Designing a minibinder against a fungal aldolase

An arginine stands on a helix near the start of our target, 4-hydroxy-4-methyl-2-oxoglutarate aldolase from Dikarya. It offers a binder both a positive charge and a long hydrocarbon stem to lean on.

Here is the target: MPPIPSTAKQLTSKEVVLFLSRFTPCDVSDSLNKAGIANGGFIPNLVNQSPVPNETSSACGKAYTVLYAPKSDPRPAVKQAYIDEVPEDAIVMIGLPLELQTVNAPYVKVNNALYGGLMSTRAQYRKANGSVILGRIRDLDEHNDLKYPVWSYGVGTSAPGPLVKVVGVNVPLQVKVASIEDASNDGEEILTINPGDYIIADKNGVVKLEDNDKLAEVLEYIPKRVEADTRVSEDIKRGKPAAEAQKHWRSKI

And here is our starting binder, 64 residues long: METMEELYDEFLRELRSMDGSSGARSSLALDYLILMREAARKTGDEEEYERLITQMIKELRKYD

A model of the two together, with the target as the first chain:
Amino acid sequence: MPPIPSTAKQLTSKEVVLFLSRFTPCDVSDSLNKAGIANGGFIPNLVNQSPVPNETSSACGKAYTVLYAPKSDPRPAVKQAYIDEVPEDAIVMIGLPLELQTVNAPYVKVNNALYGGLMSTRAQYRKANGSVILGRIRDLDEHNDLKYPVWSYGVGTSAPGPLVKVVGVNVPLQVKVASIEDASNDGEEILTINPGDYIIADKNGVVKLEDNDKLAEVLEYIPKRVEADTRVSEDIKRGKPAAEAQKHWRSKI
Amino acid sequence: METMEELYDEFLRELRSMDGSSGARSSLALDYLILMREAARKTGDEEEYERLITQMIKELRKYD
Repeated sequence: MPPIPSTAKQLTSKEVVLFLSRFTPCDVSDSLNKAGIANGGFIPNLVNQSPVPNETSSACGKAYTVLYAPKSDPRPAVKQAYIDEVPEDAIVMIGLPLELQTVNAPYVKVNNALYGGLMSTRAQYRKANGSVILGRIRDLDEHNDLKYPVWSYGVGTSAPGPLVKVVGVNVPLQVKVASIEDASNDGEEILTINPGDYIIADKNGVVKLEDNDKLAEVLEYIPKRVEADTRVSEDIKRGKPAAEAQKHWRSKI
Repeated sequence: METMEELYDEFLRELRSMDGSSGARSSLALDYLILMREAARKTGDEEEYERLITQMIKELRKYD
């Protein structure tokens, strides 16, 4: 193998998505933890609502973010329909402002769905790779019939329009997540999802990976850790104590 | 600098000769993806690059 030039180590988004698609969110989280990223980039409490075996059980792409807010919010409604601007290879990410979130179930104060089957129909037509809704969705059979992967906190029957409006597209989304650092009942941290973050999702949940100066380091470690843990598994099956096997193979990376 | 096609052929030779797991094969693929991207920048041939990386993923799937 020829030497890898240091100036060529930045890949385009398409190459990164293609590479990441070979791994699980757990694999990505392990690398992010090694790099010191809080909680391994995990975005908690999201469930795949359109699980068609071998077709919609996973998704990977770049975040295309959409922010809903109450109709009373002073920001004007976005005039262009967000769904008509979704880029190819995107993961549509929809969220609410922090004041409409809670760290405990049901995680959001809005009971209406933020997203439905017509939005998945359009997103799929535009070649988005999936959608993640930090709130409720509707039309579960339509997502499944489309074979389009969708994650959400839960479900609801009523459309968003009576309560909320889109106030931002390609803006940061802030998410309340539970925090071990505060032993109080209401311990929380704020996780930020930026437009263009890589999103990897499967039945384990959803992980974000920022497109920053650590990206190359994170990508390089993923397959090495997967290889090491394959060897760990083989040793355990032969009767080796788990701690010994893990220490042995993981120290060689 | 090797051409994209030469790099891809070298990737295939290394892939077929290695005794490794999915992790080792994916590590190899990442290295050649970086090298092939550099070659593509020099030639500007994005269509050929897209074709070859798609083919790389298909070859990796044969080992899954």

That arginine is the target's Arg22. The site also takes in its helix neighbours Glu15, Leu18 and Phe19, the adjoining Phe23, the tail from Met1 to Thr12, and another helix bearing Pro223 and Glu227. Our binder meets it mainly with its second and third helices. Every structure here comes from a model, and every effect on binding is computed from those modelled interfaces rather than measured. We compare each design with the best so far, which we call the reference.

We begin by changing the binder's glycine 23 to leucine, and the design is predicted to bind worse. Gly23 only grazes the target's Pro223, Val226 and Glu227, and with leucine the model cannot place the binder with confidence. There may simply be no room for a side chain here.

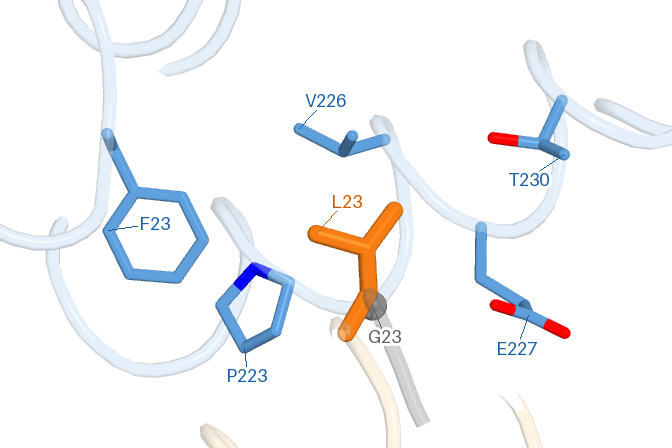
Binder glycine 23 to leucine near target Pro223, Val226 and Glu227, with the old side chain gray, the new one orange and target residues blue, as in all the close-ups. In every panel, a dashed line is a polar contact in that particular model; the text goes by what most predictions agree on, which may be fewer bonds.

With isoleucine 53 to methionine, in the binder's third helix, predicted affinity increases. Both side chains rest against the target's Leu18, while elsewhere binder Ser21 and Ile34 let go of target Thr230 and Ile4. The contacts do not explain the gain, though flexible, unbranched methionine may fit Leu18 more comfortably. This becomes the reference.

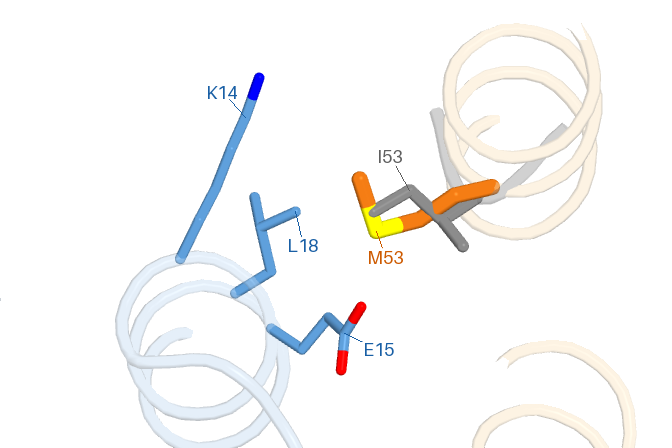
Binder isoleucine 53 to methionine, with target Lys14, Glu15 and Leu18.

Changing isoleucine 34 to leucine, in the second helix, decreases predicted affinity. Ile34 lies against Pro5 and Leu11 in the target's tail. Leucine keeps Leu11 and reaches Ile4, Ala8 and Lys9, but both it and the binder's Leu35 lose Pro5. Touching more residues need not mean fitting better, and we keep isoleucine.

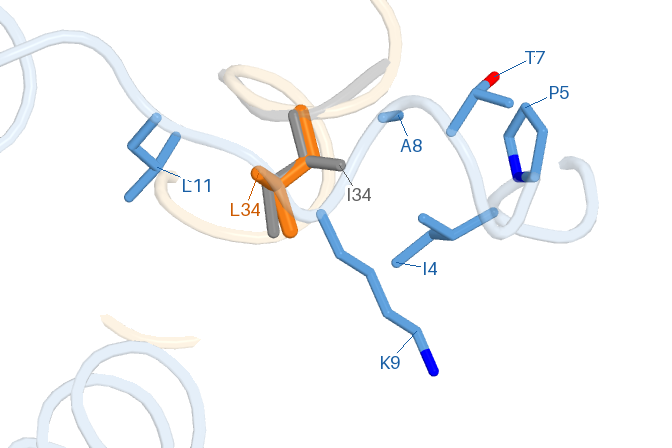
Binder isoleucine 34 to leucine, with target Ile4, Pro5, Ala8, Lys9 and Leu11.

Glutamate 38 to alanine leaves predicted affinity about the same. The binder's glutamate only skims the target's Pro5 and Gln10, and alanine still skims Gln10. This charge at the rim seems to contribute little, and the reference stands.

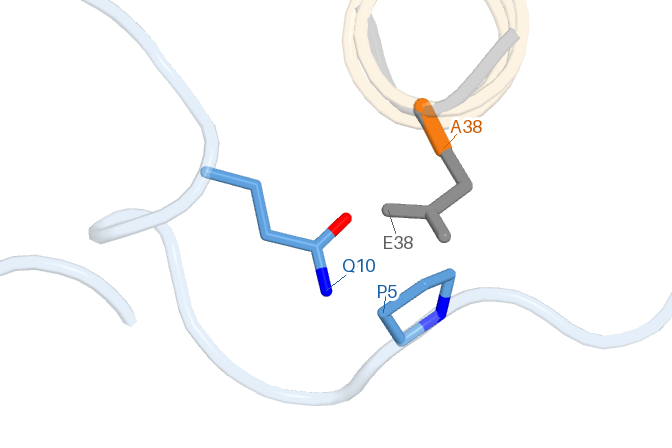
Binder glutamate 38 to alanine, beside target Pro5 and Gln10.

Now we take serine 22 to lysine, at the start of the binder's second helix, and the design is predicted to bind far better. Serine hardly reaches the target's Arg22 and Glu227. Lysine lies along Arg22 and hydrogen bonds to its backbone, while the binder's Gly23 gains a backbone hydrogen bond to Glu227. Pairing two positive residues looks odd, but lysine's length probably lets it deliver its charge to a backbone oxygen. We carry it forward.

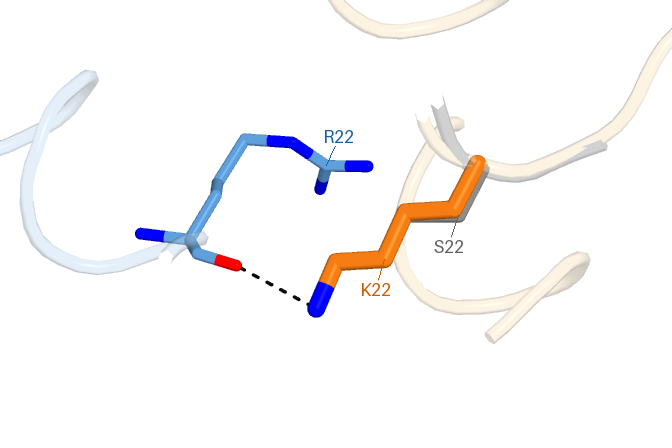
Binder serine 22 to lysine, with target Arg22.

Predicted affinity increases with serine 26 to aspartate, one helical turn along. The binder's serine hydrogen bonds to the target's Arg22 and touches Phe23. Aspartate sits against both and forms a salt bridge with the arginine. Binder Lys22 now has its charge close to Arg22 and no longer lies along it, so an acid may be especially welcome here. This is our new reference.

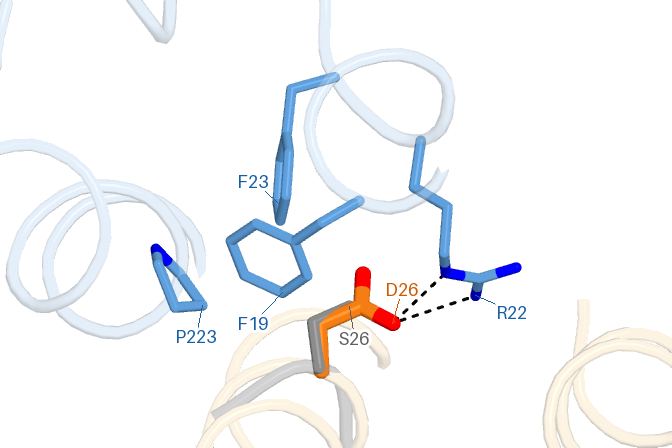
Binder serine 26 to aspartate, with target Phe19, Arg22 and Phe23.

The design with leucine 60 to alanine is predicted to bind far worse. Leu60, in the binder's third helix, presses on the target's Arg22, whereas alanine makes no lasting contact. Binder Arg61 also comes close to that arginine, like charge to like, and Gly23 loses its bond to target Glu227. Leucine probably supports the arginine's stem, so it stays.

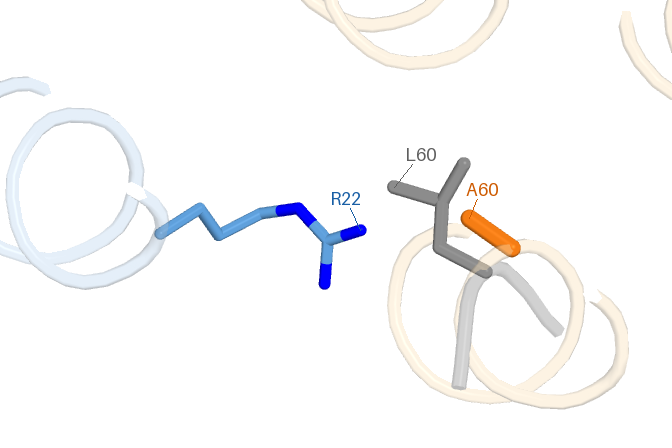
Binder leucine 60 to alanine, with target Arg22.

Next come two mutations together, lysine 22 to asparagine and aspartate 26 to glutamate, and predicted affinity decreases. Glutamate preserves the salt bridge with the target's Arg22, but the shorter asparagine loses lysine's bond to its backbone. Binder Leu60 also comes off Arg22, and Arg61 draws near it. The missing lysine is a plausible cause, but the longer acid could matter too. We keep neither mutation.

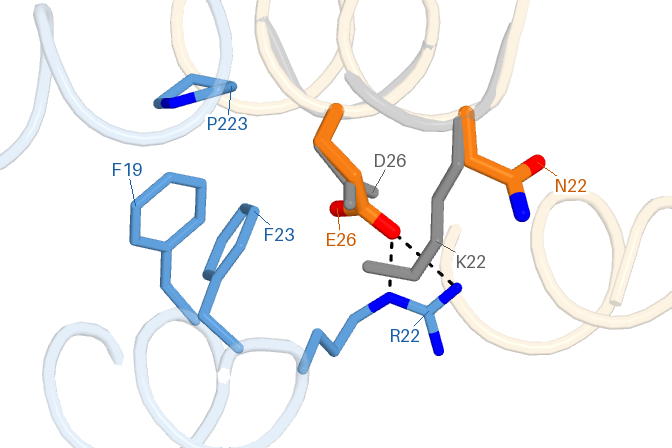
Binder aspartate 26 to glutamate and lysine 22 to asparagine, with target Arg22 and Phe23.

Glutamate 50 to histidine makes no real difference to predicted binding. Histidine, in the binder's third helix, still touches the target's Lys14 but gives up glutamate's salt bridge. That ion pair appears dispensable, perhaps because water competes for both charges. The reference is unchanged.

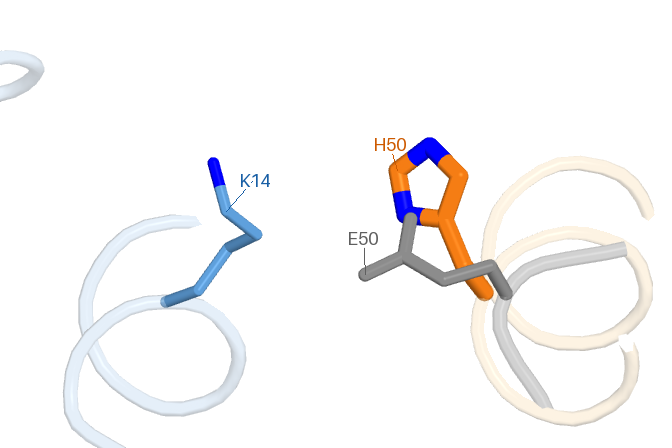
Binder glutamate 50 to histidine, beside target Lys14.

We return to isoleucine 34 to leucine on the current reference, and predicted affinity holds about level. Binder Ile34 now touches only the target's Leu11, and leucine adds Lys9. The earlier penalty may be absent because there is no Pro5 contact left to lose. Isoleucine remains.

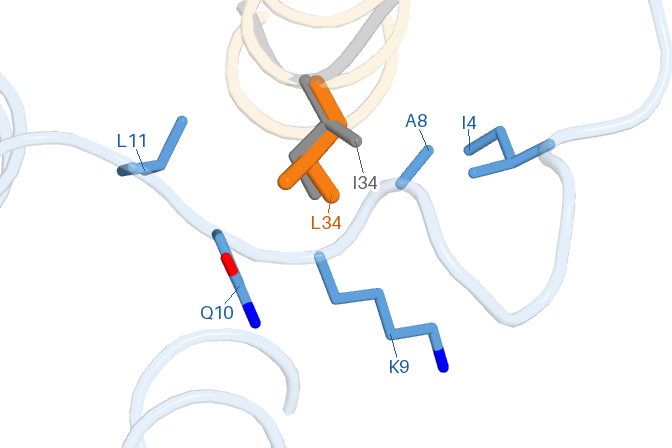
Binder isoleucine 34 to leucine, with target Ile4, Lys9 and Leu11.

Combining aspartate 26 to proline with tyrosine 49 to arginine gives a design predicted to bind far worse. In the reference, Asp26 pairs with the target's Arg22, and Tyr49 lies against target Glu15 and hydrogen bonds to it. The new design has no trustworthy placement, so we cannot read its contacts. Proline removes the charge and may distort the helix, but we cannot separate that from the loss of the aromatic ring. Both mutations are dropped.

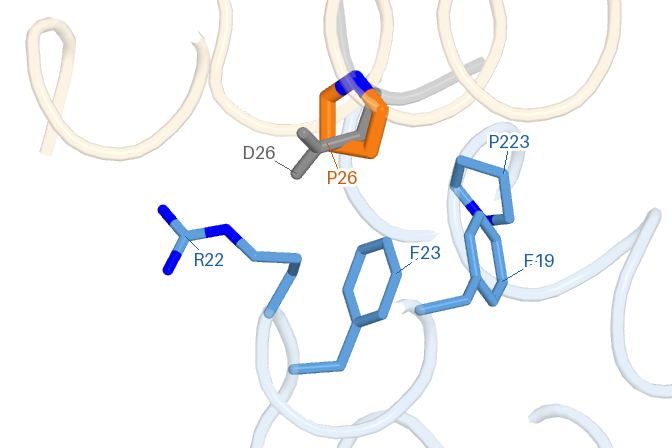
Binder aspartate 26 to proline, with target Phe19, Arg22, Phe23 and Pro223.

When we change tyrosine 32 to arginine along with arginine 41 to phenylalanine, predicted affinity decreases sharply. Binder Tyr32 rests on the target's Met1 and Pro2, while its replacement finds no stable partner. Phe41 trades a hydrogen bond to the backbone of target Gln10 for contact with Ile4, Ala8 and Gln10. The binder shifts, and its Leu7 and Glu14 lose the tip of the tail. Either mutation could be responsible, and we keep neither.

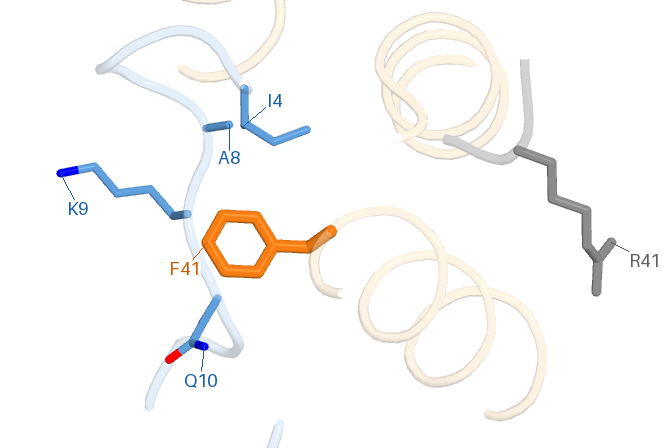
Binder arginine 41 to phenylalanine, with target Ile4, Ala8 and Gln10 and the old binder laid onto the new pose.

For lysine 58 to alanine, predicted binding is essentially unchanged. Neither side chain, in the binder's third helix, makes a persistent contact with the target, which fits the result. The reference stays.

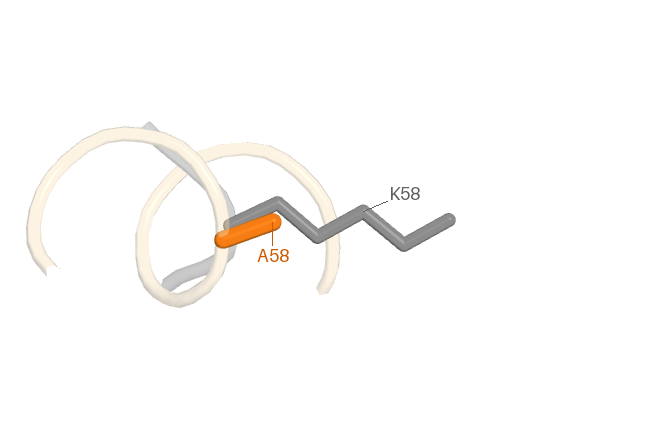
Binder lysine 58 to alanine, with no target residue close enough to draw.

Isoleucine 34 to leucine, paired with tyrosine 49 to phenylalanine, is predicted to bind better. Leu34 touches the target's Ile4 as well as Leu11. Phe49 still lies against target Glu15, without tyrosine's hydrogen bond. Elsewhere, binder Arg41 loses its bond to target Gln10, and binder Glu46 approaches the like-charged Glu15, so the contacts offer no clear explanation. Leucine alone made no difference on this reference, which points to phenylalanine or to the combination. Both go forward.

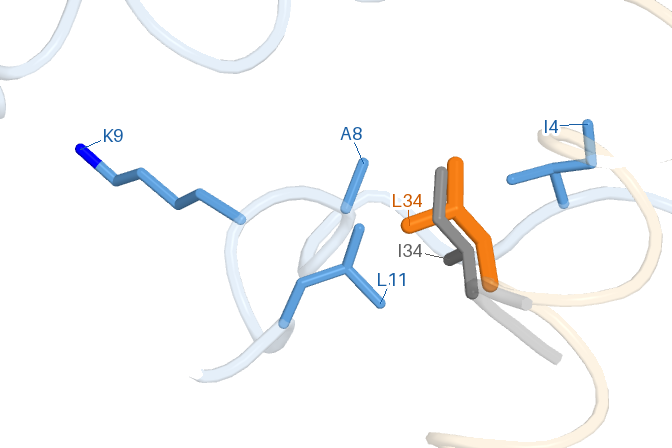
Binder isoleucine 34 to leucine, with target Ile4, Ala8, Lys9 and Leu11.

Predicted affinity stays much as it is with arginine 61 to lysine. Both binder residues are positive and only brush the target's Arg22, so the interface sees little change. We retain arginine.

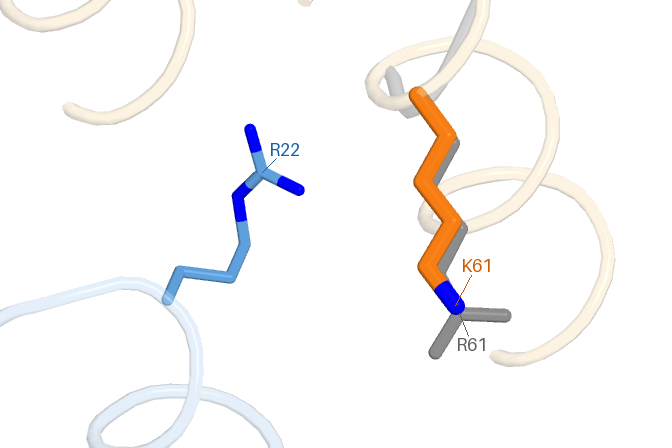
Binder arginine 61 to lysine, near target Arg22.

With alanine 24 to arginine, the design is predicted to bind worse. Like alanine, arginine touches the target's Glu227 and makes a backbone hydrogen bond to it, but no salt bridge appears. Meanwhile, binder Ser21 and Gly23 lose their backbone bonds to that glutamate. The bulky side chain probably disturbs how the start of the helix cradles it, so alanine stays.

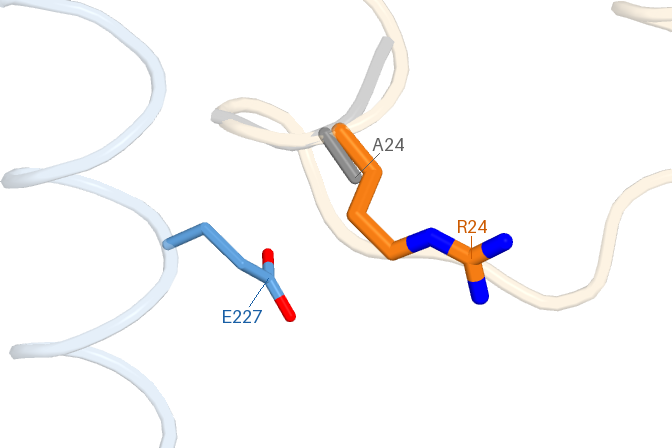
Binder alanine 24 to arginine, with target Glu227.

Our best design therefore carries serine 22 to lysine, serine 26 to aspartate, isoleucine 34 to leucine, tyrosine 49 to phenylalanine and isoleucine 53 to methionine. It is predicted to bind far better than the start, and its interface is modelled with confidence.

Here is its sequence: METMEELYDEFLRELRSMDGSKGARDSLALDYLLLMREAARKTGDEEEFERLMTQMIKELRKYD

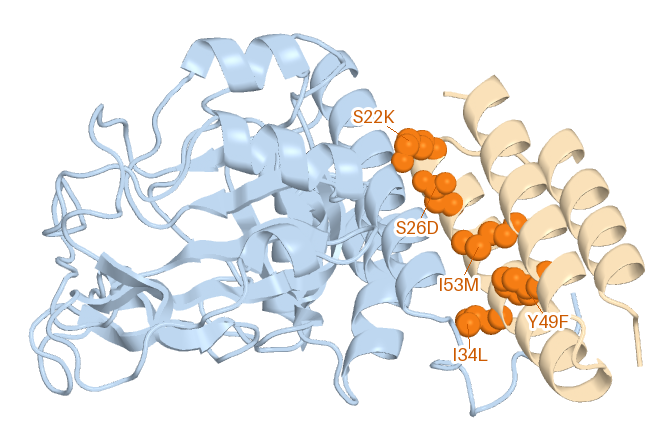
The whole final complex, with the target pale blue, the binder pale orange and the side chains that differ from the start as orange spheres.

So what does this target want? The predictions favor surrounding its Arg22, with a lysine at binder position 22 to reach the backbone, an aspartate at 26 to pair with the charge, and a leucine at 60 to lean against it. Binder Asp64 also forms a salt bridge there, though we never vary it. At the target's Glu227, they favor the small Gly23 and Ala24, whose backbone joins binder Ser21 in holding the carboxylate.

Across the rest of the site, the favored side chains are largely nonpolar: methionine at 53 against the target's Leu18, and leucine at 34 on the tail, together with phenylalanine at 49 against Glu15. The binder's untested Leu30 and Leu35 cover target Phe19 and the tip of the tail. Binder positions 38, 50, 58 and 61 tolerate the substitutions we try.

The predictions argue against bulk at 23 or 24 and against trimming Leu60. They also disfavor asparagine 22 with glutamate 26, proline 26 with arginine 49, and arginine 32 with phenylalanine 41, although we can judge those only as pairs.